Interviewer: What chemical problem does a binder face on this transcriptional regulator from Actinomycetes?

Designer: Its helices and loops mix greasy side chains with polar groups. A binder has to cover the former while giving the latter partners to replace the water they lose. Every structure and binding effect here is a computed prediction, not an experimental finding.

Interviewer: The target is: MPRNRLAVHKARIERAVGRTRAAHAGEGYAVVRQALAEALEDEGAGRVVPQVVDHLAMQISTGRANDGGQQAP

The starting binder, a nanobody, is: QVQLQESGGGLVQPGGSLRLSCAASGLTSGIRMMGWFRQAPGKEREFVAMIRISDDYTDYADSVKGRFTISRDNGKNTVYLQMDSLKPEDTAVYYCAADWLTRDSYGVPVTALSWGQGTQVTVSS

Backbone model:
Amino acid sequence: MPRNRLAVHKARIERAVGRTRAAHAGEGYAVVRQALAEALEDEGAGRVVPQVVDHLAMQISTGRANDGGQQAP
Amino acid sequence: QVQLQESGGGLVQPGGSLRLSCAASGLTSGIRMMGWFRQAPGKEREFVAMIRISDDYTDYADSVKGRFTISRDNGKNTVYLQMDSLKPEDTAVYYCAADWLTRDSYGVPVTALSWGQGTQVTVSS
Repeated sequence: MPRNRLAVHKARIERAVGRTRAAHAGEGYAVVRQALAEALEDEGAGRVVPQVVDHLAMQISTGRANDGGQQAP
Repeated sequence: QVQLQESGGGLVQPGGSLRLSCAASGLTSGIRMMGWFRQAPGKEREFVAMIRISDDYTDYADSVKGRFTISRDNGKNTVYLQMDSLKPEDTAVYYCAADWLTRDSYGVPVTALSWGQGTQVTVSS
């Protein structure tokens, strides 16, 4: 896959995740999953594998940073 | 790593009940959320229920609200799905999932998602 197309695709996914986390982090899975799907469509992030969407929605629903994030103790 | 093993699936008649169990092993202290998904033949996997470990907050798919209850043993790495008033449309392979905190090869905190192998639930009318 050409690097430019992959980079654009990743950026769209990252924006969709960021928007969803900002609005819905820690909310119930069903709400988060639906919001993420909508944000992905809005950002033009085409066909994201359903397993990836499930994983991202579960991460957001736990109310955590997308990668386990640094906790400010 | 976190490993998950489901049990409790089987064949029941409509209106019947089943209780699924999911036992977690491995690095279970990092588990943040556990839940259940299901997949019927020819359909996409769908969310069923989840429980957040930090505060026992629960959430359910609309199609199972009032019929299914997720719970866990306090301080334990086992979650349960009590399924009552079962319908033929509940027939599926049920998968347990766990979101858990770990570190990558560079020591950076990350989350991982583990899945069980699935347990078959068949509701025969």

Numbering is sequential along each chain, with no antibody scheme. What is the predicted impact of the binder swaps Arg52Asn and Asp59His?

Designer: Both sit in CDR2, the second binding loop, and have no known contacts because the starting design cannot be placed reliably on the target. Predicted binding strength decreases. The variant has no dependable pose either, so no contact explains the drop.

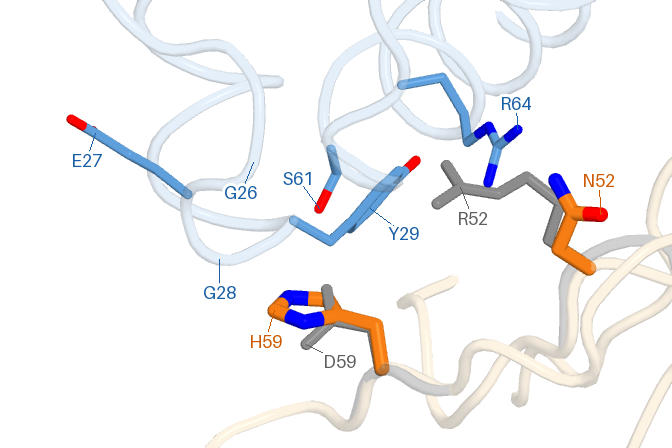
Arg52Asn and Asp59His near target Gly26 to Tyr29, with the old binder laid onto the new pose, old side chains gray, new ones orange and target residues blue. The close-ups each come from a single predicted structure, whose polar contacts are dashed; the discussion ignores those that don't recur across predictions.

Interviewer: Does Arg52Tyr, with Val110Thr in CDR3, reduce the starting design's affinity?

Designer: Neither old residue has an established partner. Yes, predicted affinity falls. The swaps trade a positive charge for a ring and make position 110 more polar, but the placement stays too uncertain to say which matters.

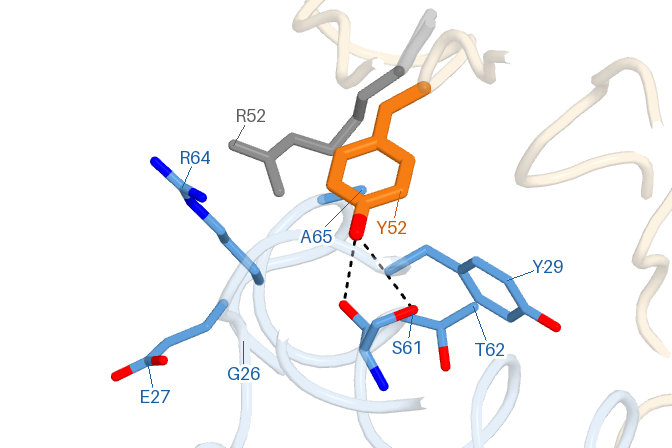
Arg52Tyr near target Gly26, Glu27, Ser61 and Thr62.

Interviewer: Is binding lower or higher with Arg52Phe and, in CDR3, Asp99Leu?

Designer: These replace two charged residues whose contacts are unknown. Modelled binding is lower. Adding hydrophobic surface here does not settle the pose, and the starting design remains the best so far.

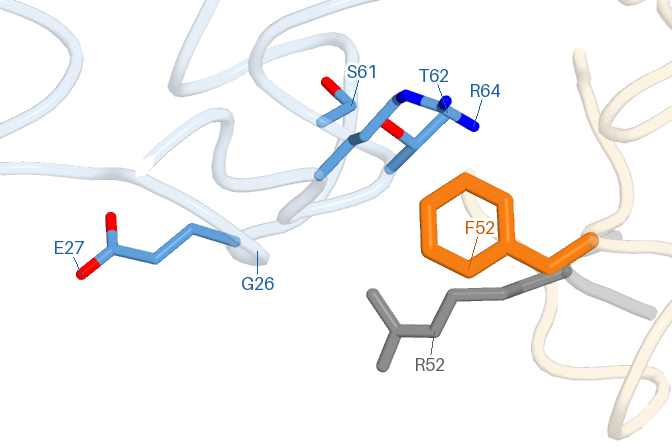
Arg52Phe near target Gly26, Glu27, Ser61 and Thr62.

Interviewer: Is binding preserved with Gly35Gln in CDR1 and Pro109Met in CDR3?

Designer: Again, I cannot say what the old residues touch. No, predicted binding is reduced, and the pose is still unresolved. Glycine and proline both have unusual backbone preferences, so replacing them could disturb the nanobody's shape, but that is conjecture.

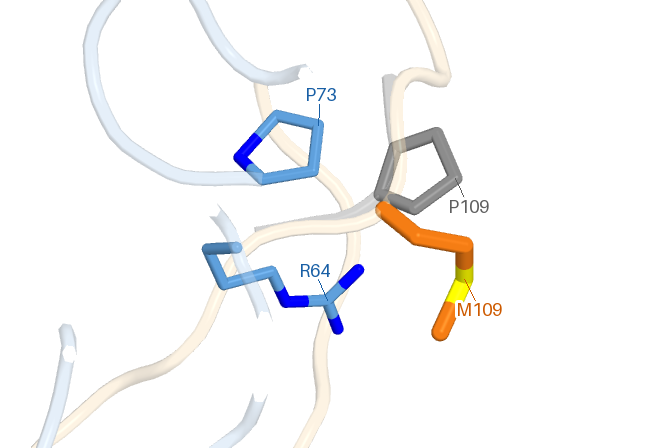
Pro109Met near target Arg64 and Pro73, with the old binder laid onto the new pose.

Interviewer: Might the variant with Asp99Tyr and Thr111Ser be expected to bind more poorly?

Designer: Both are CDR3 residues with no assigned contacts at the start. No, it should bind better, and a credible pose appears. Binder Tyr99 lies against target His55, Met58, Gln59 and Thr62, while binder Ser111 hydrogen-bonds to His55. A broad ring plausibly covers this helix face better than a short, charged aspartate, though the swaps share the credit. This becomes the best design so far, and both carry forward.

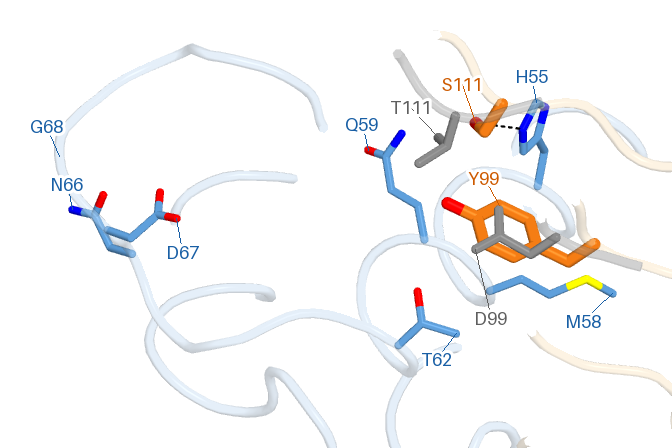
Asp99Tyr and Thr111Ser beside target His55, Met58, Gln59 and Thr62.

Interviewer: What impact do Asp59Tyr and Ala112Pro have on that design?

Designer: Binder Asp59 rests against target Gly28 and hydrogen-bonds to the backbone of Tyr29 and Ala30. Binder Ala112, in CDR3, grazes target His55. Predicted binding strength drops sharply, and the reliable pose is lost. A carboxylate suits exposed backbone NH groups at the start of a helix, an arrangement tyrosine is unlikely to copy. Proline may also distort CDR3.

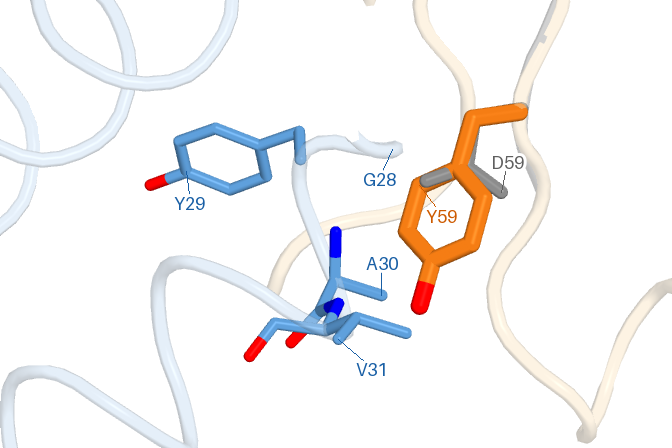
Asp59Tyr by target Gly28 to Val31, with the variant laid onto the earlier design's pose.

Interviewer: Do Met33Gln and Val110Ile reduce affinity?

Designer: Binder Met33, in CDR1, sits against target Met58, Ser61 and Thr62, while Val110 makes no consistent contact. No, they raise predicted affinity. Gln33 hydrogen-bonds to Ser61, Thr62 and the backbone of Met58, and binder Arg32 and Arg52 now lean on Thr62. Glutamine has about methionine's reach, with an amide that can pair with these polar groups. That is the likelier cause, since Ile110 also lacks a steady partner, but neither swap appears alone. Both join the best design so far.

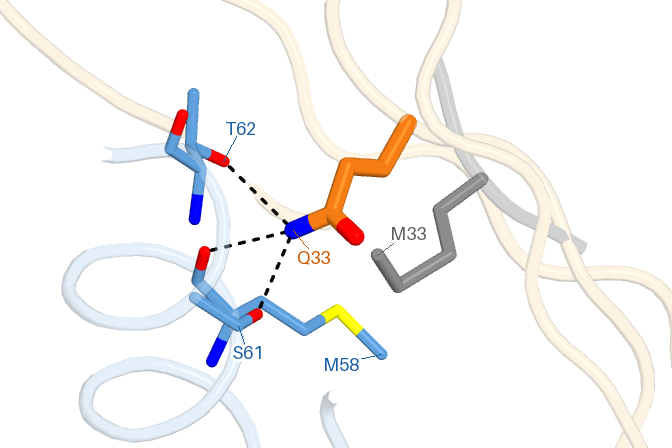
Met33Gln beside target Met58, Ser61 and Thr62.

Interviewer: Is binding lower or higher after Met50Ser and Tyr99Asn?

Designer: Binder Met50, in CDR2, touches target Tyr29 and Met58, and Tyr99 spans His55, Met58, Gln59 and Thr62. Predicted binding is much lower. Ser50 only brushes Tyr29. Asn99 keeps Met58 and hydrogen-bonds to Thr62, but loses His55 and Gln59. Binder Gln33 gains packing against Met58, yet two small polar residues probably leave too much hydrophobic surface uncovered.

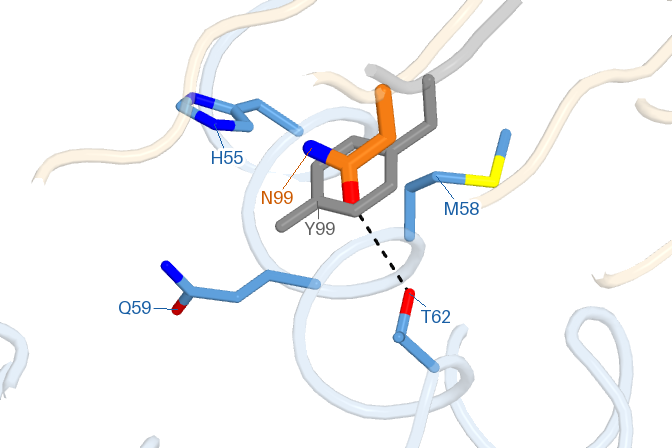
Tyr99Asn beside target His55, Met58, Gln59 and Thr62.

Interviewer: Is binding preserved with Arg32Gln and Tyr57Arg?

Designer: Binder Arg32, in CDR1, lies against target Thr62, and Tyr57, in CDR2, against Gly28. Yes, it is essentially preserved in the prediction. Gln32 keeps Thr62 and hydrogen-bonds to target Arg64. Arg57 contacts Glu27 and hydrogen-bonds to the Gly26 backbone. These positions seem to accept other partners, but extra hydrogen bonds bring no clear gain, and neither swap is kept.

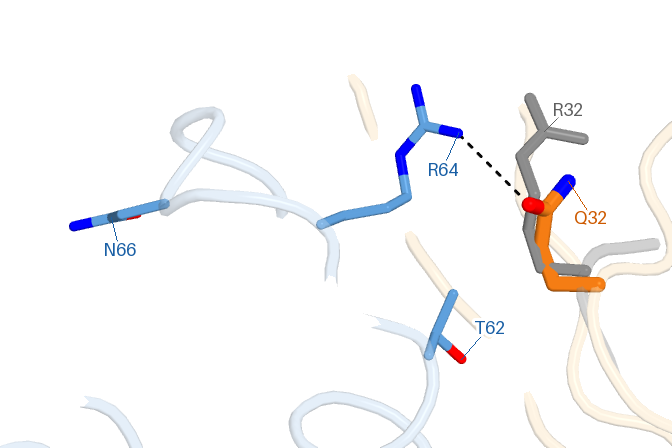
Arg32Gln beside target Thr62, Arg64 and Asn66.

Interviewer: Might Tyr57His with Ala112Val bind more poorly?

Designer: Binder Tyr57 covers target Gly28, and Ala112 just reaches His55. No, binding should be similar. His57 and Val112 only skim those same residues. Binder Arg52 loses its packing with Thr62, and Asp59 trades its hydrogen bond to Ala30 for plain contact. These details appear to matter little, and the best design so far stands.

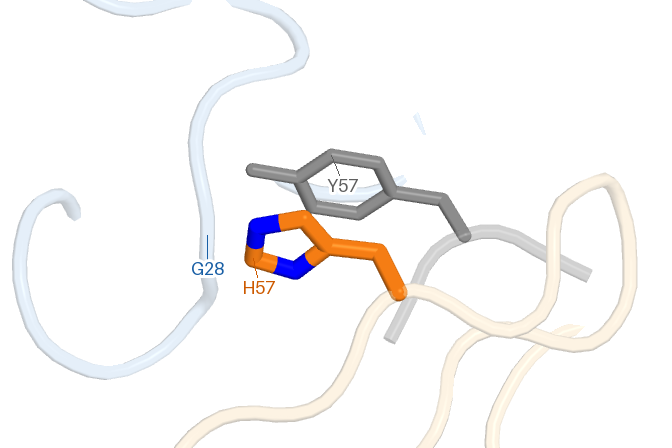
Tyr57His beside target Gly28.

Interviewer: What is the impact of Arg32Lys and Asp59Pro?

Designer: Binder Arg32 contacts target Thr62, while Asp59 touches Gly28 and bonds to the Tyr29 and Ala30 backbone. Computed binding strength decreases. The pose shifts, Lys32 hardly reaches Thr62, and binder Tyr57 leaves Gly28. Pro59 still meets Gly28, but its side chain cannot hydrogen-bond. Losing that backbone anchor may contribute, as with Asp59Tyr.

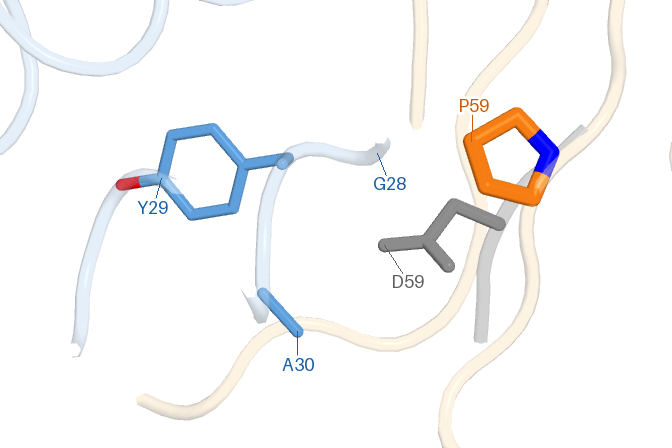
Asp59Pro beside target Gly28, Tyr29 and Ala30.

Interviewer: Do Arg32Ser and Leu113Pro reduce affinity?

Designer: Binder Arg32 rests on target Thr62, and Leu113, in CDR3, against Asp54, His55 and Met58. Yes, predicted affinity falls steeply, and no trustworthy pose remains. Serine may be too short to reach Thr62, while proline removes a backbone NH and constrains the loop. Either could be responsible.

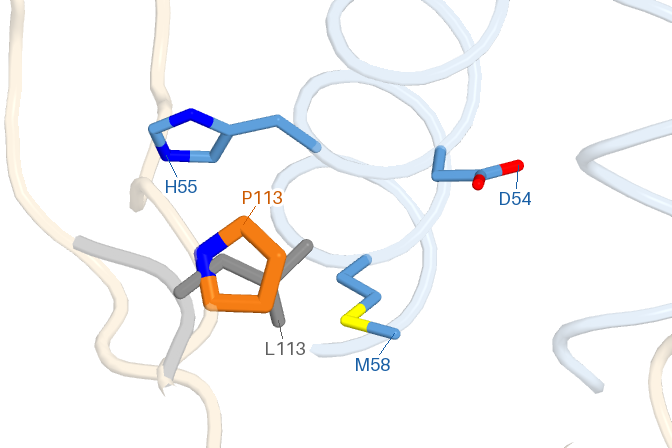
Leu113Pro by target Asp54, His55 and Met58, with the variant laid onto the earlier design's pose.

Interviewer: Is binding lower or higher with Arg52Leu and Leu113Tyr?

Designer: Binder Arg52 hydrogen-bonds to the backbone of target Gly26 and Ser61 and touches Thr62. Leu113 meets Asp54, His55 and Met58. Modelled binding is far lower, with no secure placement. Leucine cannot make arginine's bridge between loop and helix, and tyrosine may be too bulky at 113.

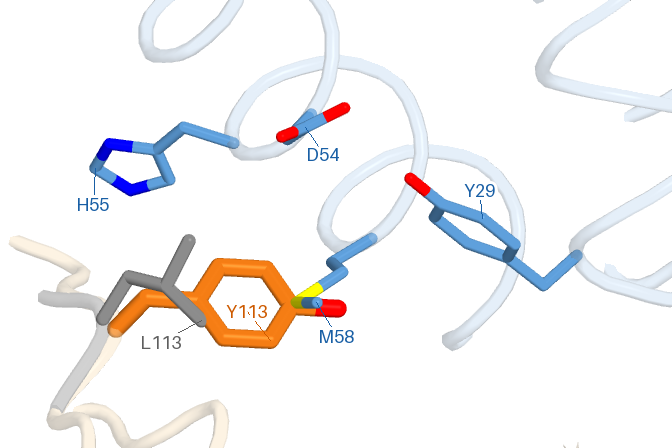
Leu113Tyr by target Tyr29, Asp54, His55 and Met58, with the variant laid onto the earlier design's pose.

Interviewer: Is binding preserved with Arg32Ser and Tyr99Trp?

Designer: Binder Arg32 touches target Thr62, and Tyr99 covers the helix from His55 to Thr62. No, predicted binding is greatly reduced, and the pose becomes unreliable. Tryptophan may overfill the space that tyrosine occupies. However, both variants containing Arg32Ser fare badly, so I cannot single out the larger ring.

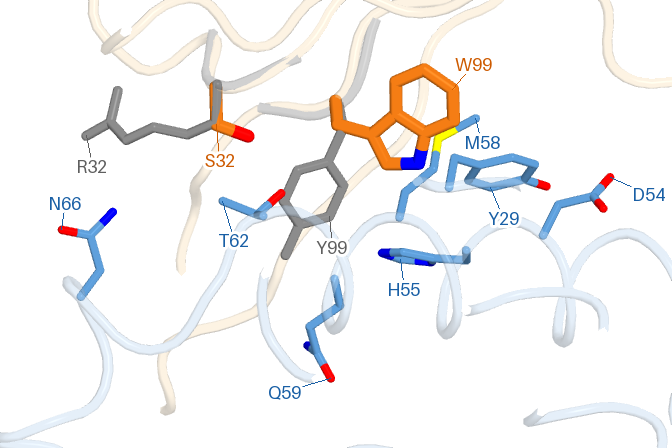
Tyr99Trp and Arg32Ser by target His55, Met58, Gln59 and Thr62, with the variant laid onto the earlier design's pose.

Interviewer: Might Gln33Asn with Tyr57Trp bind more poorly?

Designer: Binder Gln33 hydrogen-bonds to target Ser61, Thr62 and the Met58 backbone, and Tyr57 sits against Gly28. Yes, much poorer binding is expected. Asn33 touches Met58 and Thr62 without those hydrogen bonds, and Trp57 lies against Glu27 and Gly28. The pose shifts, and binder Arg32 and Arg52 lose their packing with Thr62. An amide one carbon shorter probably falls short of its partners, though tryptophan's bulk may contribute.

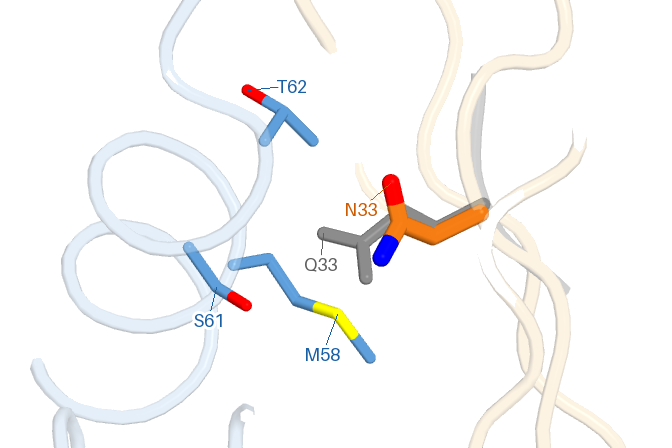
Gln33Asn beside target Met58, Ser61 and Thr62.

Interviewer: What impact do Ala112Leu and Leu113Thr have?

Designer: Binder Ala112 grazes target His55, and Leu113 lies against Asp54, His55 and Met58. Predicted binding strength increases. Leu112 still only skims His55, whereas Thr113 hydrogen-bonds to it and keeps contact with Met58. Binder Ser111 gains a hydrogen bond to Gln59, and framework Trp115 now meets Met58. Threonine's hydroxyl and methyl seem suited to this mixed surface, and its smaller size may let neighbours settle closer, though Leu112 could also help. Both carry forward in the best design so far.

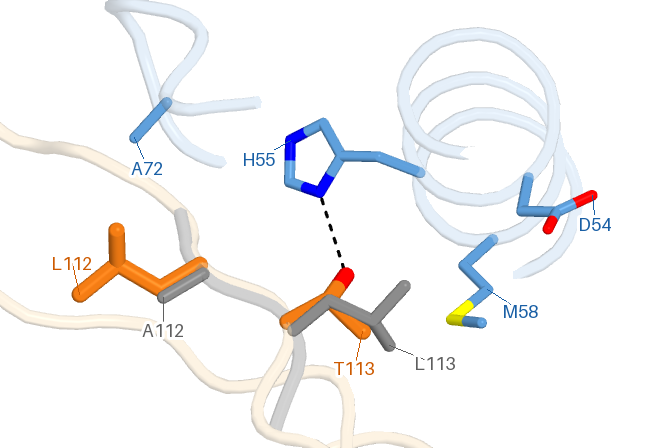
Ala112Leu and Leu113Thr beside target Asp54, His55 and Met58.

Interviewer: Do Arg52Leu and Tyr99Asn reduce that design's affinity?

Designer: Binder Arg52 bonds to the backbone of target Gly26 and Ser61, and Tyr99 contacts His55, Met58, Gln59 and Thr62. Yes, they greatly reduce predicted affinity, leaving no credible pose. Removing both a polar bridge and a broad packing surface is probably too much, and each swap has already appeared in a weak variant.

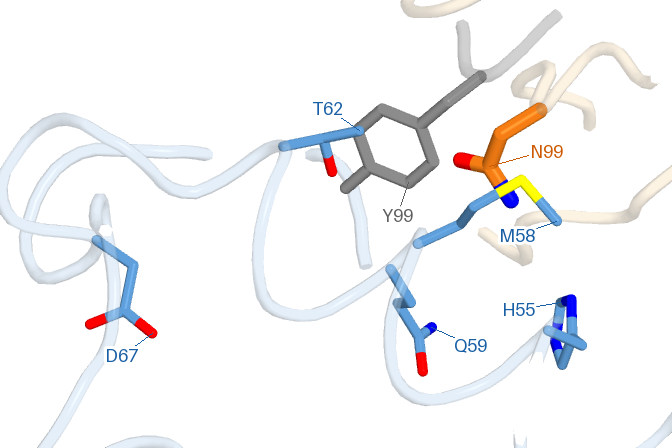
Tyr99Asn near target His55, Met58, Gln59 and Thr62.

Interviewer: Is binding lower or higher after Tyr99Asn and Ser111Asn?

Designer: Binder Tyr99 covers that same helix face, and Ser111 hydrogen-bonds to target His55 and Gln59. Computed binding is far lower, and the placement is uncertain. Asparagine may not fit where serine's small hydroxyl does. Every variant with Tyr99Asn drops heavily, which implicates the lost ring, although it always comes with another swap.

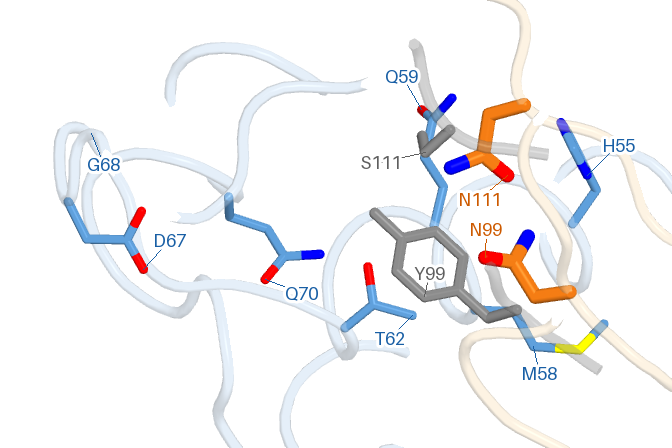
Tyr99Asn and Ser111Asn near target His55, Met58, Gln59 and Thr62.

Interviewer: Which design is best overall?

Designer: The one carrying Met33Gln, Asp99Tyr, Val110Ile, Thr111Ser, Ala112Leu and Leu113Thr. It has a confidently modelled interface and is predicted to bind far better than the start.

Its sequence is: QVQLQESGGGLVQPGGSLRLSCAASGLTSGIRQMGWFRQAPGKEREFVAMIRISDDYTDYADSVKGRFTISRDNGKNTVYLQMDSLKPEDTAVYYCAAYWLTRDSYGVPISLTSWGQGTQVTVSS

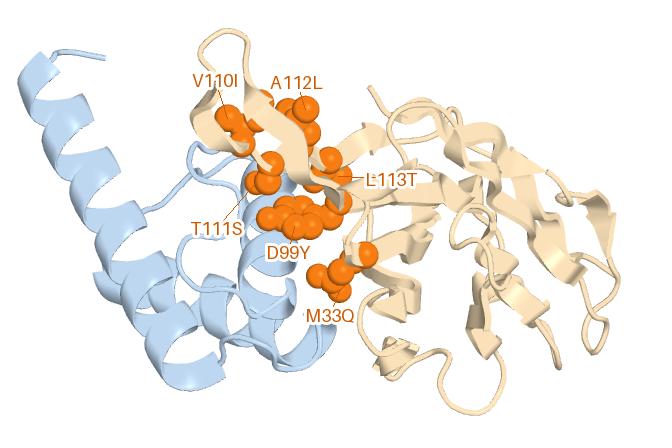
The final complex, with the target pale blue, the binder pale orange and side chains that differ from the start as orange spheres.

Interviewer: What does this target want from a binder?

Designer: The predictions favor hydrophobic cover for target Tyr29 and Met58, surrounded by well-placed polar groups. Binder Tyr99 covers the helix around Met58, helped by Met50 and framework Phe37 and Trp115. Phe37 and Met50 also meet Tyr29, as does framework Phe47, and framework Arg45 forms a salt bridge with target Asp54.

Around that core, they favor glutamine's reach at binder position 33, small hydroxyl side chains at 111 and 113 for target His55, and arginine at 52 and aspartate at 59 for exposed target backbone. Positions 57 and 112 seem more tolerant, and 32 appears to accept arginine or glutamine.

They disfavor shrinking 33, 50 or 99, removing the polar anchors at 52 and 59, and placing proline at 112 or 113 or a large ring at 113. Because the swaps come in pairs, each single-position preference remains an inference.